The target is a B12-binding domain-containing protein from Bacteria, possibly one domain of a longer chain; domains of this family hold the cobalt-containing cofactor vitamin B12. The binder is a minibinder of 82 residues.

Target sequence: MLTAAEAVEAGMAIMEPYLIKEGVKEVKGKVVMATVEKDLHDIGKNLVSIMLKGAGFTVVDLGVDVPADRIVEVAEEEGAGLIGLSALLNTTMTGMGKVIAILEQKELRERIKVMIGGAPTSEDFAREIRADAYGKDAFAAIREAEALLKK
Starting binder sequence: SLSKKEKKKLKKKRLKELKKKMKKLDKEPIETPEDVMEVAQALVDFAELHGDDKEAQRIARRLLVKLKKFVEEKEAEEAASQ

Co-folded model of the target and the binder:
């Protein structure tokens, strides 16, 4: 039997070339996407990445289980204005605050914005860790990325 | 504790609401890239809830077939017009 995850992955493979082909041609900015350390879930992140590409964003996807200092390092190296963080476990989402703390330590906080998402996250949690935005779904992620990278 | 029990109840409620949304999408045609994205988002939401609901799984498969058919029809339309 095909699991829900396998079904979604098959659907994403079918829709990705279509959405990119039909997408916005204007380049809107660069986003680093990652699932936080000790978390291996990537399905929601991958959808967000596809939809951001279709909306005109350049996406550098670091995959899963990515240490916080590596996320900040790549965002700085790539000149990204936005980091999108994903977690699907209550125990791993607490690592999202580490990314923000490292940005503050390196004095990058004003140049690089942070958006968070994933089932255990919330608007309240985003405020608690001082993330710049919360994306409840991929549509919200696009709207927030547009707002945060508008300059 | 009470927060664990309430989290489980909320998850059941979210699955019920998602299933209703998926049924509605199943009845609607896919006509635009935005429709494709809406269906895809619903499928991701279902996968992330770790749904083992058999009816919801059947709806998910139908939505995937519908997505595939739509994309194939659009590719065929472009080929015919070139």
């Amino acid at each position: 039997m095909l699991t829900a995850a396998e079904a979604v992955e098959a659907g994403m493979a079918i829709m990705e070339p279509y959405l990119i082909k039909e997408g916005v041609k204007e380049v809107k900015g660069k986003v680093v996407m990652a699932t936080v350390e000790k978390d291996l879930h990537d399905i929601g992140k991958n959808l967000v990445s596809i939809m951001l590409k279709g909306a005109g964003f350049t996406v550098v996807d670091l995959g899963v289980d990515v240490p916080a200092d590596r996320i900040v390092e790549v965002a700085e190296e790539e000149g990204a204005g936005l980091i999108g963080l994903s977690a699907l476990l209550n125990t791993t989402m607490t690592g999202m605050g580490k990314v923000i703390a490292i940005l503050e330590q390196k004095e990058l906080r004003e140049r690089i914005k942070v958006m968070i998402g994933g089932a255990p996250t919330s608007e309240d949690f985003a405020r608690e860790i001082r993330a710049d935005a919360y994306g409840k779904d991929a549509f919200a992620a696009i709207r927030e990325a547009e707002a945060l990278l508008k300059k | 504790s009470l927060s664990k029990k309430e989290k489980k109840k909320l998850k059941k409620k979210r699955l019920k609401e998602l299933k209703k949304k998926m049924k509605k999408l199943d009845k609607e045609p896919i006509e635009t890239p935005e429709d494709v994205m809406e269906v895809a988002q619903a499928l991701v939401d279902f996968a992330e809830l770790h749904g083992d609901d058999k009816e919801a799984q059947r709806i998910a498969r139908r939505l995937l077939v519908k997505l595939k058919k739509f994309v194939e029809e659009k590719e065929a339309e472009e080929a015919a017009s070139q």

The site on the target is mostly helical and largely nonpolar. One stretch runs from A4 through V8, M12, I14 and M15 to Y18 and L19, and ends in a charged pair, K21 and E22. Beside it lie I43, G44, L47 and M51, then A138 and F139, with the loop residues L88, N90, A119 and D137 at the edges. The starting binder meets this surface with its helices 2 and 3. Structures and binding effects alike are computed here, not measured, and whether any of these designs really binds is unknown. Each candidate below is built on the best design so far, which at the outset is the starting binder.

Introduced into this binder, E38W/F70Q is predicted to be a severe setback for binding, so the starting design stands. E38, on binder helix 2, only brushes the target's F139, while F70, on helix 3, packs against Y18. Neither new side chain is placed reliably by the model. Glutamine probably gives up the aromatic, nonpolar surface that F70 offers Y18, but the two edits come together and the loss can't be assigned to either.

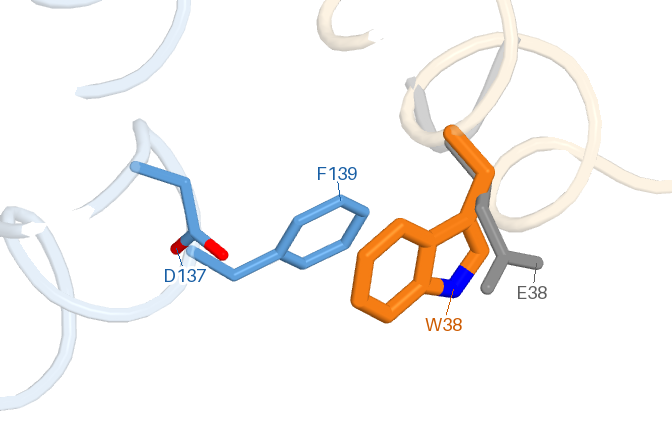
Close-up of E38W near target residues D137 and F139, with the old side chain in gray, the new one in orange and the target in blue. Dashes in these pictures mark polar contacts in a single prediction; only those that persist from model to model count as bonds in the text.

Introduced into the binder, K68V gives a predicted affinity that is badly compromised, and the edit is dropped. K68 sits on binder helix 3 and lies against the target's I14. Valine is nonpolar, as I14 is, but it is much shorter than lysine and carries no charge. The modelled position of V68 is too uncertain to show what replaces the old contact, so the contacts leave this result unexplained.

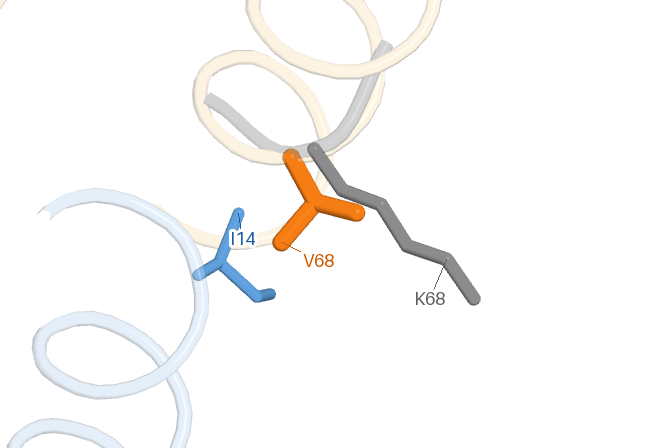
Close-up of K68V, laid onto the earlier design's pose, beside target residue I14.

The sequence containing M37R/V71F is predicted to bind the target more loosely, and the starting design is kept. M37, on binder helix 2, fills a nonpolar spot between the target's L19, M51 and F139; V71, on helix 3, packs on I14 and Y18. The new side chains have no dependable placement. A charged arginine is likely a poor match for the surroundings of M37, though the larger phenylalanine at 71 may contribute as well.

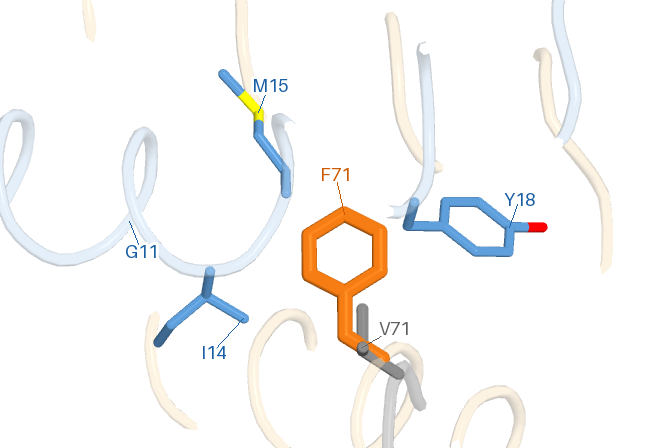
Close-up of V71F, laid onto the earlier design's pose, with target residues G11, I14, M15 and Y18.

Q41K appears, in the model, to impair binding to the target strongly, and it is not carried forward. Q41 is a busy residue on binder helix 2: it packs against the target's L47, D137 and F139, and its side chain hydrogen-bonds to the backbone of A138. The prediction for K41 is not firm enough to show any of these contacts surviving. Lysine is longer and charged, so it probably can't stand in for glutamine here, even with the acidic D137 close by.

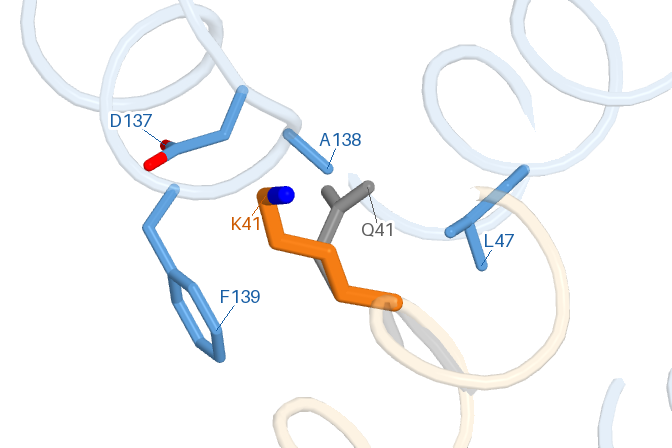
Close-up of Q41K with target residues L47, D137, A138 and F139.

Against the best design so far, A40V/F46L is predicted to leave the binder a much poorer binder, so both edits are set aside. Both positions are on binder helix 2, where A40 rests on the target's M15 and F46 on A4. The model does not settle where either replacement goes. Valine adds bulk at a small position and leucine removes an aromatic ring; either change could disturb the packing, and the pair doesn't show which matters.

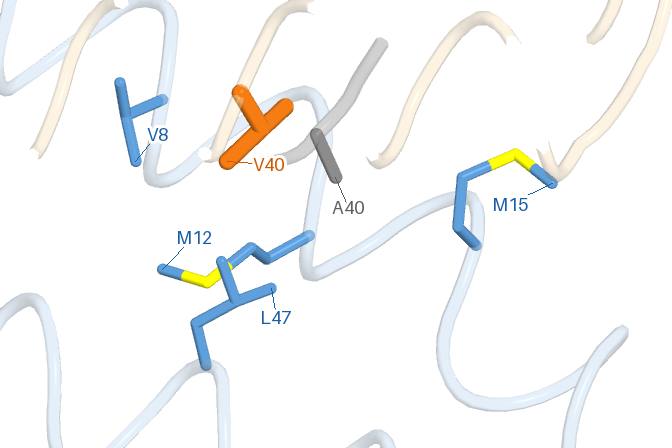
Close-up of A40V with target residues V8, M12, M15 and L47.

Introduced into this binder, H50E/E75M is predicted to be an improvement for binding, and the design with both edits becomes the best so far. H50, in a binder loop, makes only slight contact with the target's L88, and E50 makes none that lasts. On helix 3, E75 has no steady partner, whereas M75 packs on Y18 and K21. The new nonpolar contact with Y18 is a likely source of the gain, though H50E is not tested apart from it.

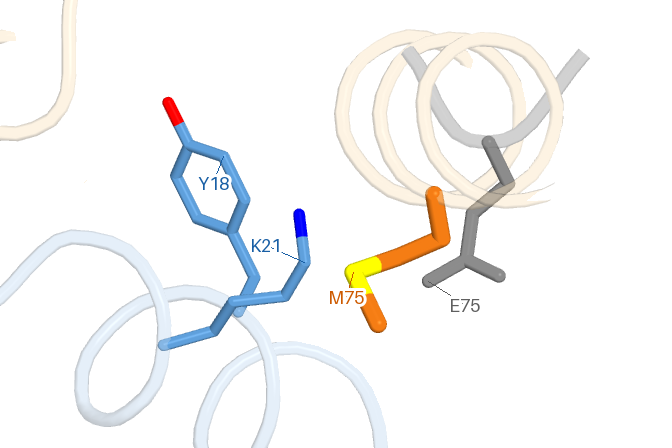
Close-up of E75M with target residues Y18 and K21.

Introduced into the binder, M37L/L43M gives a predicted affinity that is heavily compromised, and the best design so far is unchanged. The direct contacts give little warning: L37 still packs on the target's L19, M51 and F139, and M43 still packs on V8. Elsewhere, binder residues A40, A47 and L67 pick up contacts with L47, A4 and G11 respectively, while V71 loses M15. These shifts don't explain so large a loss, even if nonpolar side chains of different shape need not be interchangeable.

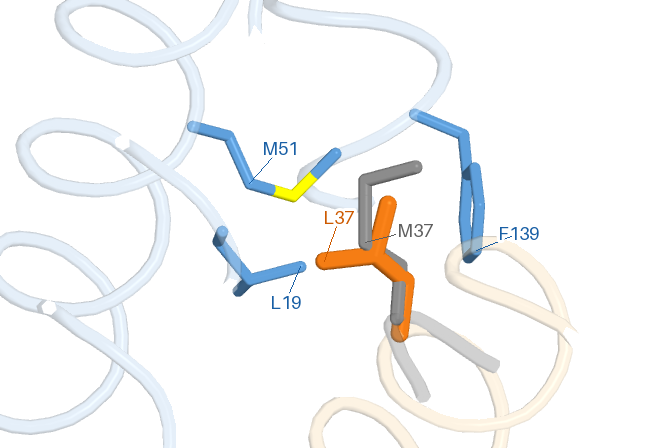
Close-up of M37L with target residues L19, M51 and F139.

The sequence containing V36A/L43W is predicted to bind the target far more loosely, and neither edit is kept. V36, on binder helix 2, packs on the target's M15, Y18 and L19, and L43, on the same helix, packs on V8. Neither replacement has a trustworthy modelled position. Alanine offers less nonpolar surface and tryptophan demands much more room, so one edit may underfill its spot while the other overfills its own; their shares of the loss remain unknown.

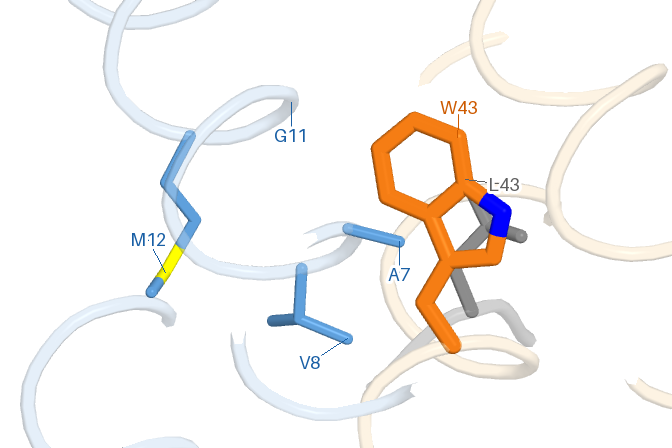
Close-up of L43W with target residues A7, V8, G11 and M12.

A47K/L67K appears, by prediction, to impair binding to the target severely, so the best design so far remains in place. A47, on binder helix 2, packs on the target's V8; L67, on helix 3, has just a passing contact with M15. The model cannot fix either lysine with confidence. Two long, charged side chains replace nonpolar ones facing a nonpolar surface, which is a plausible reason for the loss, without showing which lysine costs more.

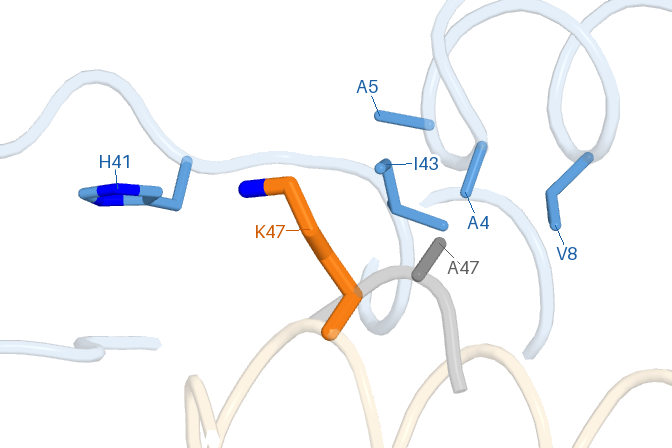
Close-up of A47K with target residues A4, A5, V8, H41 and I43.

Against the best design so far, Q57G/K68V is predicted to leave the binder a better binder, and both edits are carried forward. Residue 57, on binder helix 3, has no steady target contact before or after. V68 keeps the packing on the target's I14 that K68 has. The same K68V is predicted to be very harmful in the starting design, so its effect seems to depend on its setting, which now includes E50, M75 and G57. The contacts don't show which of these matters.

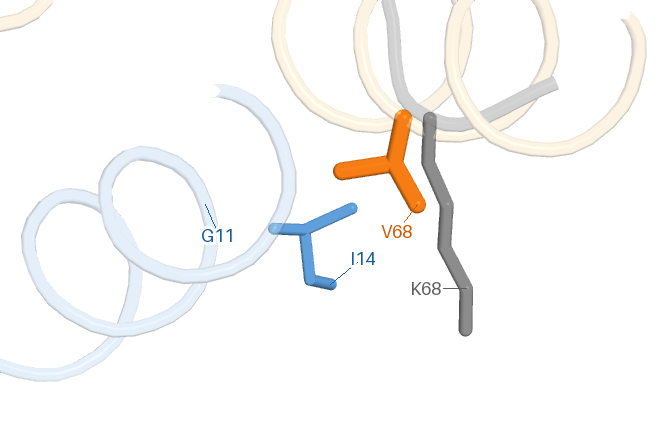
Close-up of K68V with target residues G11 and I14.

Introduced into this binder, V65A is predicted to be an improvement for binding, and it joins the best design so far. Residue 65 lies on binder helix 3 but makes no steady contact with the target, either as valine or as alanine. The gain therefore can't be read from the interface. It may come from within the binder, where a smaller side chain could suit the neighboring residues, but nothing in the contacts confirms that.

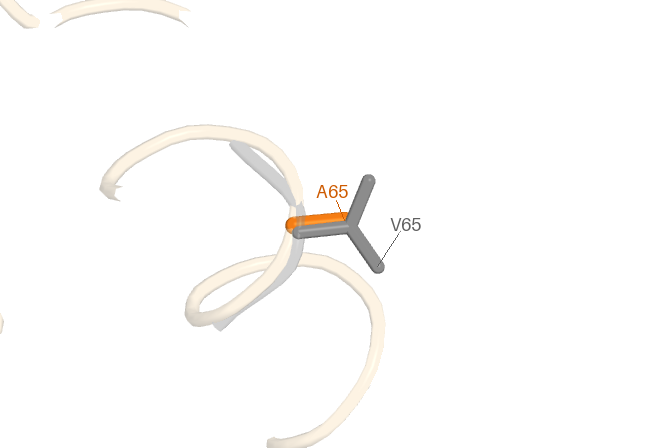
Close-up of V65A, where no target residue is close enough to be drawn.

Introduced into the binder, A47S gives a predicted affinity that is compromised, and A47 is retained. This is a small change on binder helix 2: alanine packs on the target's V8, while serine is left with only loose contacts to A4, A5, V8 and I43. The salt bridge between binder E78 and target K21 also disappears from the model. Serine's polar hydroxyl is probably less at home than a methyl group among these nonpolar neighbors.

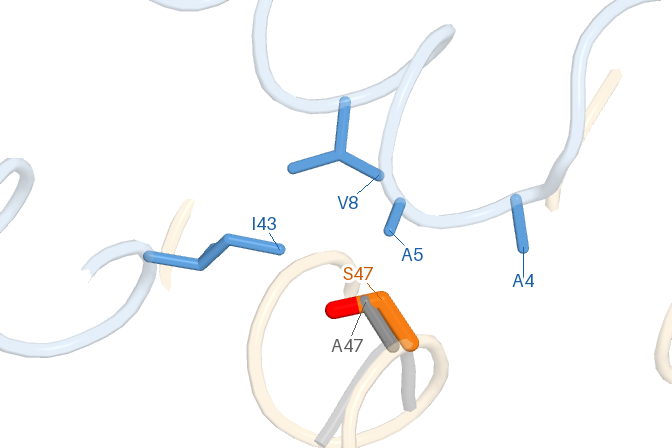
Close-up of A47S with target residues A4, A5, V8 and I43.

The sequence containing E34Q/V71E is predicted to bind the target much more loosely, and the best design so far is not altered. E34, on binder helix 2, touches the target's F139 only lightly, whereas V71, on helix 3, packs on I14, M15 and Y18. Both new side chains are left without a reliable position. Placing a negative charge at 71, against such a nonpolar group, is the likelier source of trouble, but the paired edits can't prove it.

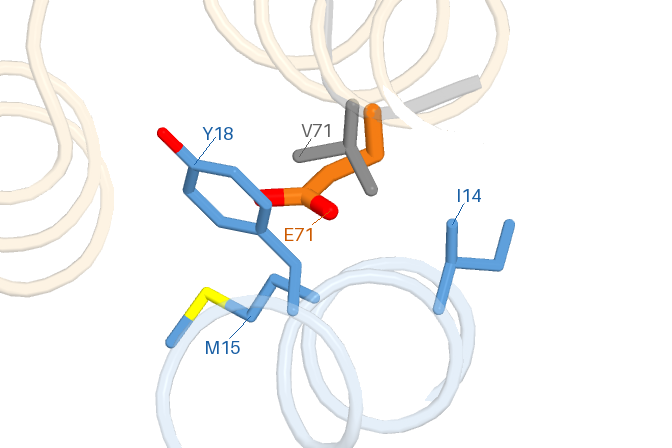
Close-up of V71E, laid onto the earlier design's pose, with target residues I14, M15 and Y18.

V68Y appears, in the computed ranking, to impair binding to the target greatly, and V68 stays. The tyrosine still packs on the target's I14, so the direct contact is not what goes missing. The losses are at its neighbors on binder helix 3: L67 no longer packs on M15, nor M75 on K21. Tyrosine is far larger than valine, and its bulk may push the surrounding contacts out of place.

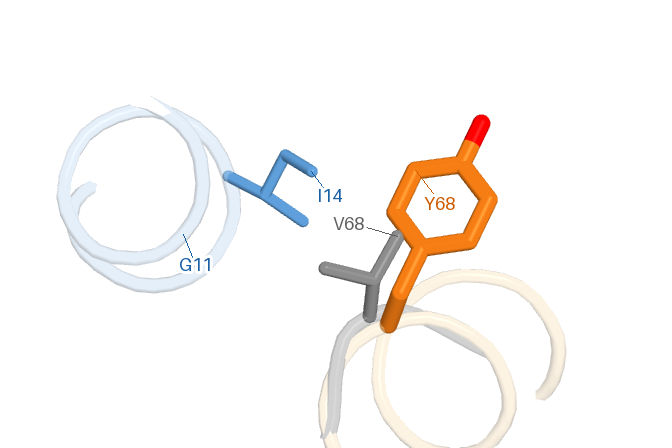
Close-up of V68Y with target residues G11 and I14.

Against the best design so far, A47Q/L67F is predicted to leave the binder a far poorer binder, and both edits are rejected. A47, on binder helix 2, packs on the target's V8, and L67, on helix 3, packs on M15. Neither new side chain settles into a pose the model supports. Glutamine is larger and more polar than alanine, and phenylalanine is bulkier than leucine, so crowding is a reasonable guess at either position.

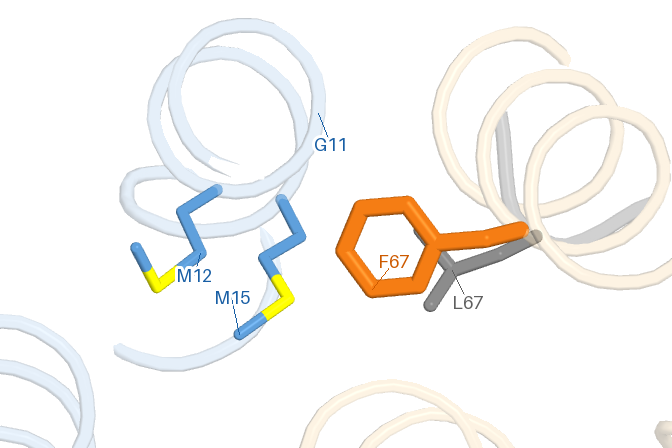
Close-up of L67F, laid onto the earlier design's pose, with target residues G11, M12 and M15.

Introduced into this binder, E38Q/E48D is predicted to be a setback for binding, and both glutamates remain. Q38, on binder helix 2, actually gains packing on the target's F139. On the same helix, E48 packs on L88 and its side chain hydrogen-bonds to the backbone of G44; D48 keeps only faint contact with I43 and L88. Aspartate is shorter by one carbon and may not reach as well, which would outweigh the gain at 38.

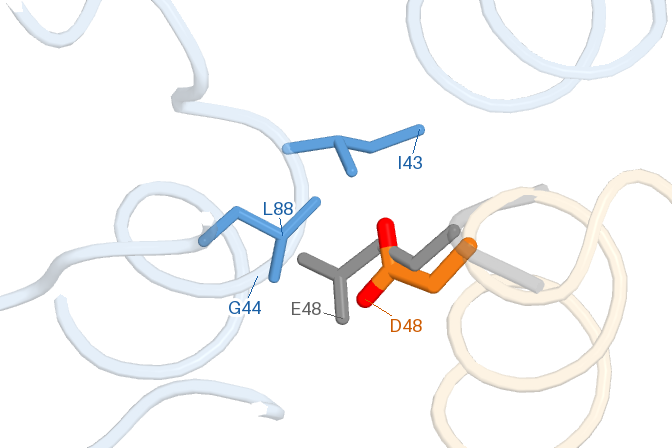
Close-up of E48D with target residues I43, G44 and L88.

Introduced into the binder, K7Q gives a predicted affinity that is conserved, and K7 is left in place. Residue 7 is on binder helix 1, at the margin of the interface, where lysine and glutamine alike have no more than a light touch on the target's N90. Removing the positive charge seems to matter little where the contact is so slight.

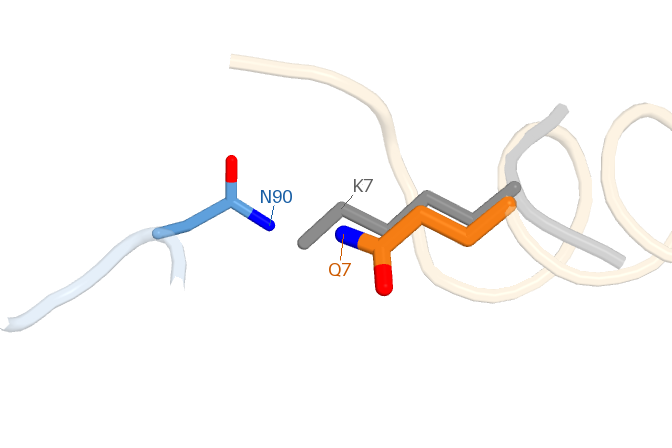
Close-up of K7Q with target residue N90.

The overall best is therefore the starting binder with H50E, E75M, Q57G, K68V and V65A, and it is predicted to bind far better than the start.

Final binder sequence: SLSKKEKKKLKKKRLKELKKKMKKLDKEPIETPEDVMEVAQALVDFAELEGDDKEAGRIARRLLAKLVKFVEEKMAEEAASQ

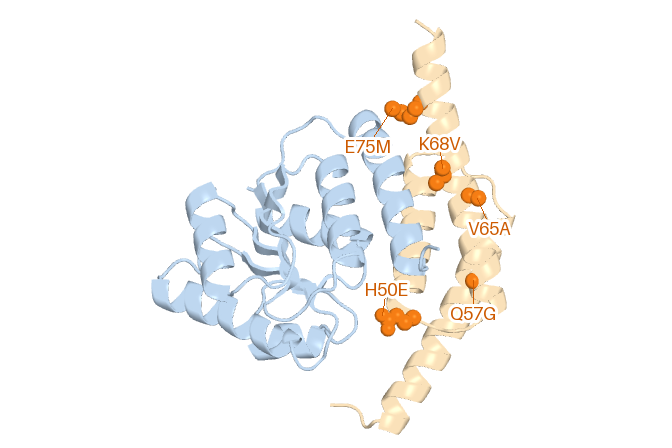
The whole final complex, with the target in pale blue, the binder in pale orange and the side chains that differ from the start as orange spheres.

For this target, the predictions favor a binder whose helix 2 keeps a closely fitted, mostly nonpolar face. V36, M37, A40, L43, V44, F46 and A47 line the groove between the target's first helix and I43, L47, M51 and F139. A47 has the clearest need: serine alone is predicted to weaken binding, and lysine and glutamine accompany larger losses, so a small, nonpolar residue looks best there. At 36, 37, 40, 43 and 46 every edit tried comes in a losing pair, even conservative ones, so keeping the original residues is the cautious choice. V44 is untested.

Two polar residues on helix 2 also deserve protection. Q41, which reaches the backbone of A138, is predicted to tolerate lysine very poorly. E48, which reaches the backbone of G44, probably needs its full length, though E48D is tested only beside E38Q.

On helix 3, the predictions favor nonpolar side chains of moderate size facing I14, M15 and Y18: L67, V68, V71 and M75, with F70 also against Y18. Tyrosine at 68 is predicted to be too much, and valine there pays off only in the later setting. Charge at 67 or 71 is best avoided, as is extra bulk, with the doubt that paired edits bring. E78 is worth keeping for its salt bridge with K21. Away from the contacts, A65 shows that a position can matter without touching the target, while residue 7 looks free to vary between lysine and glutamine.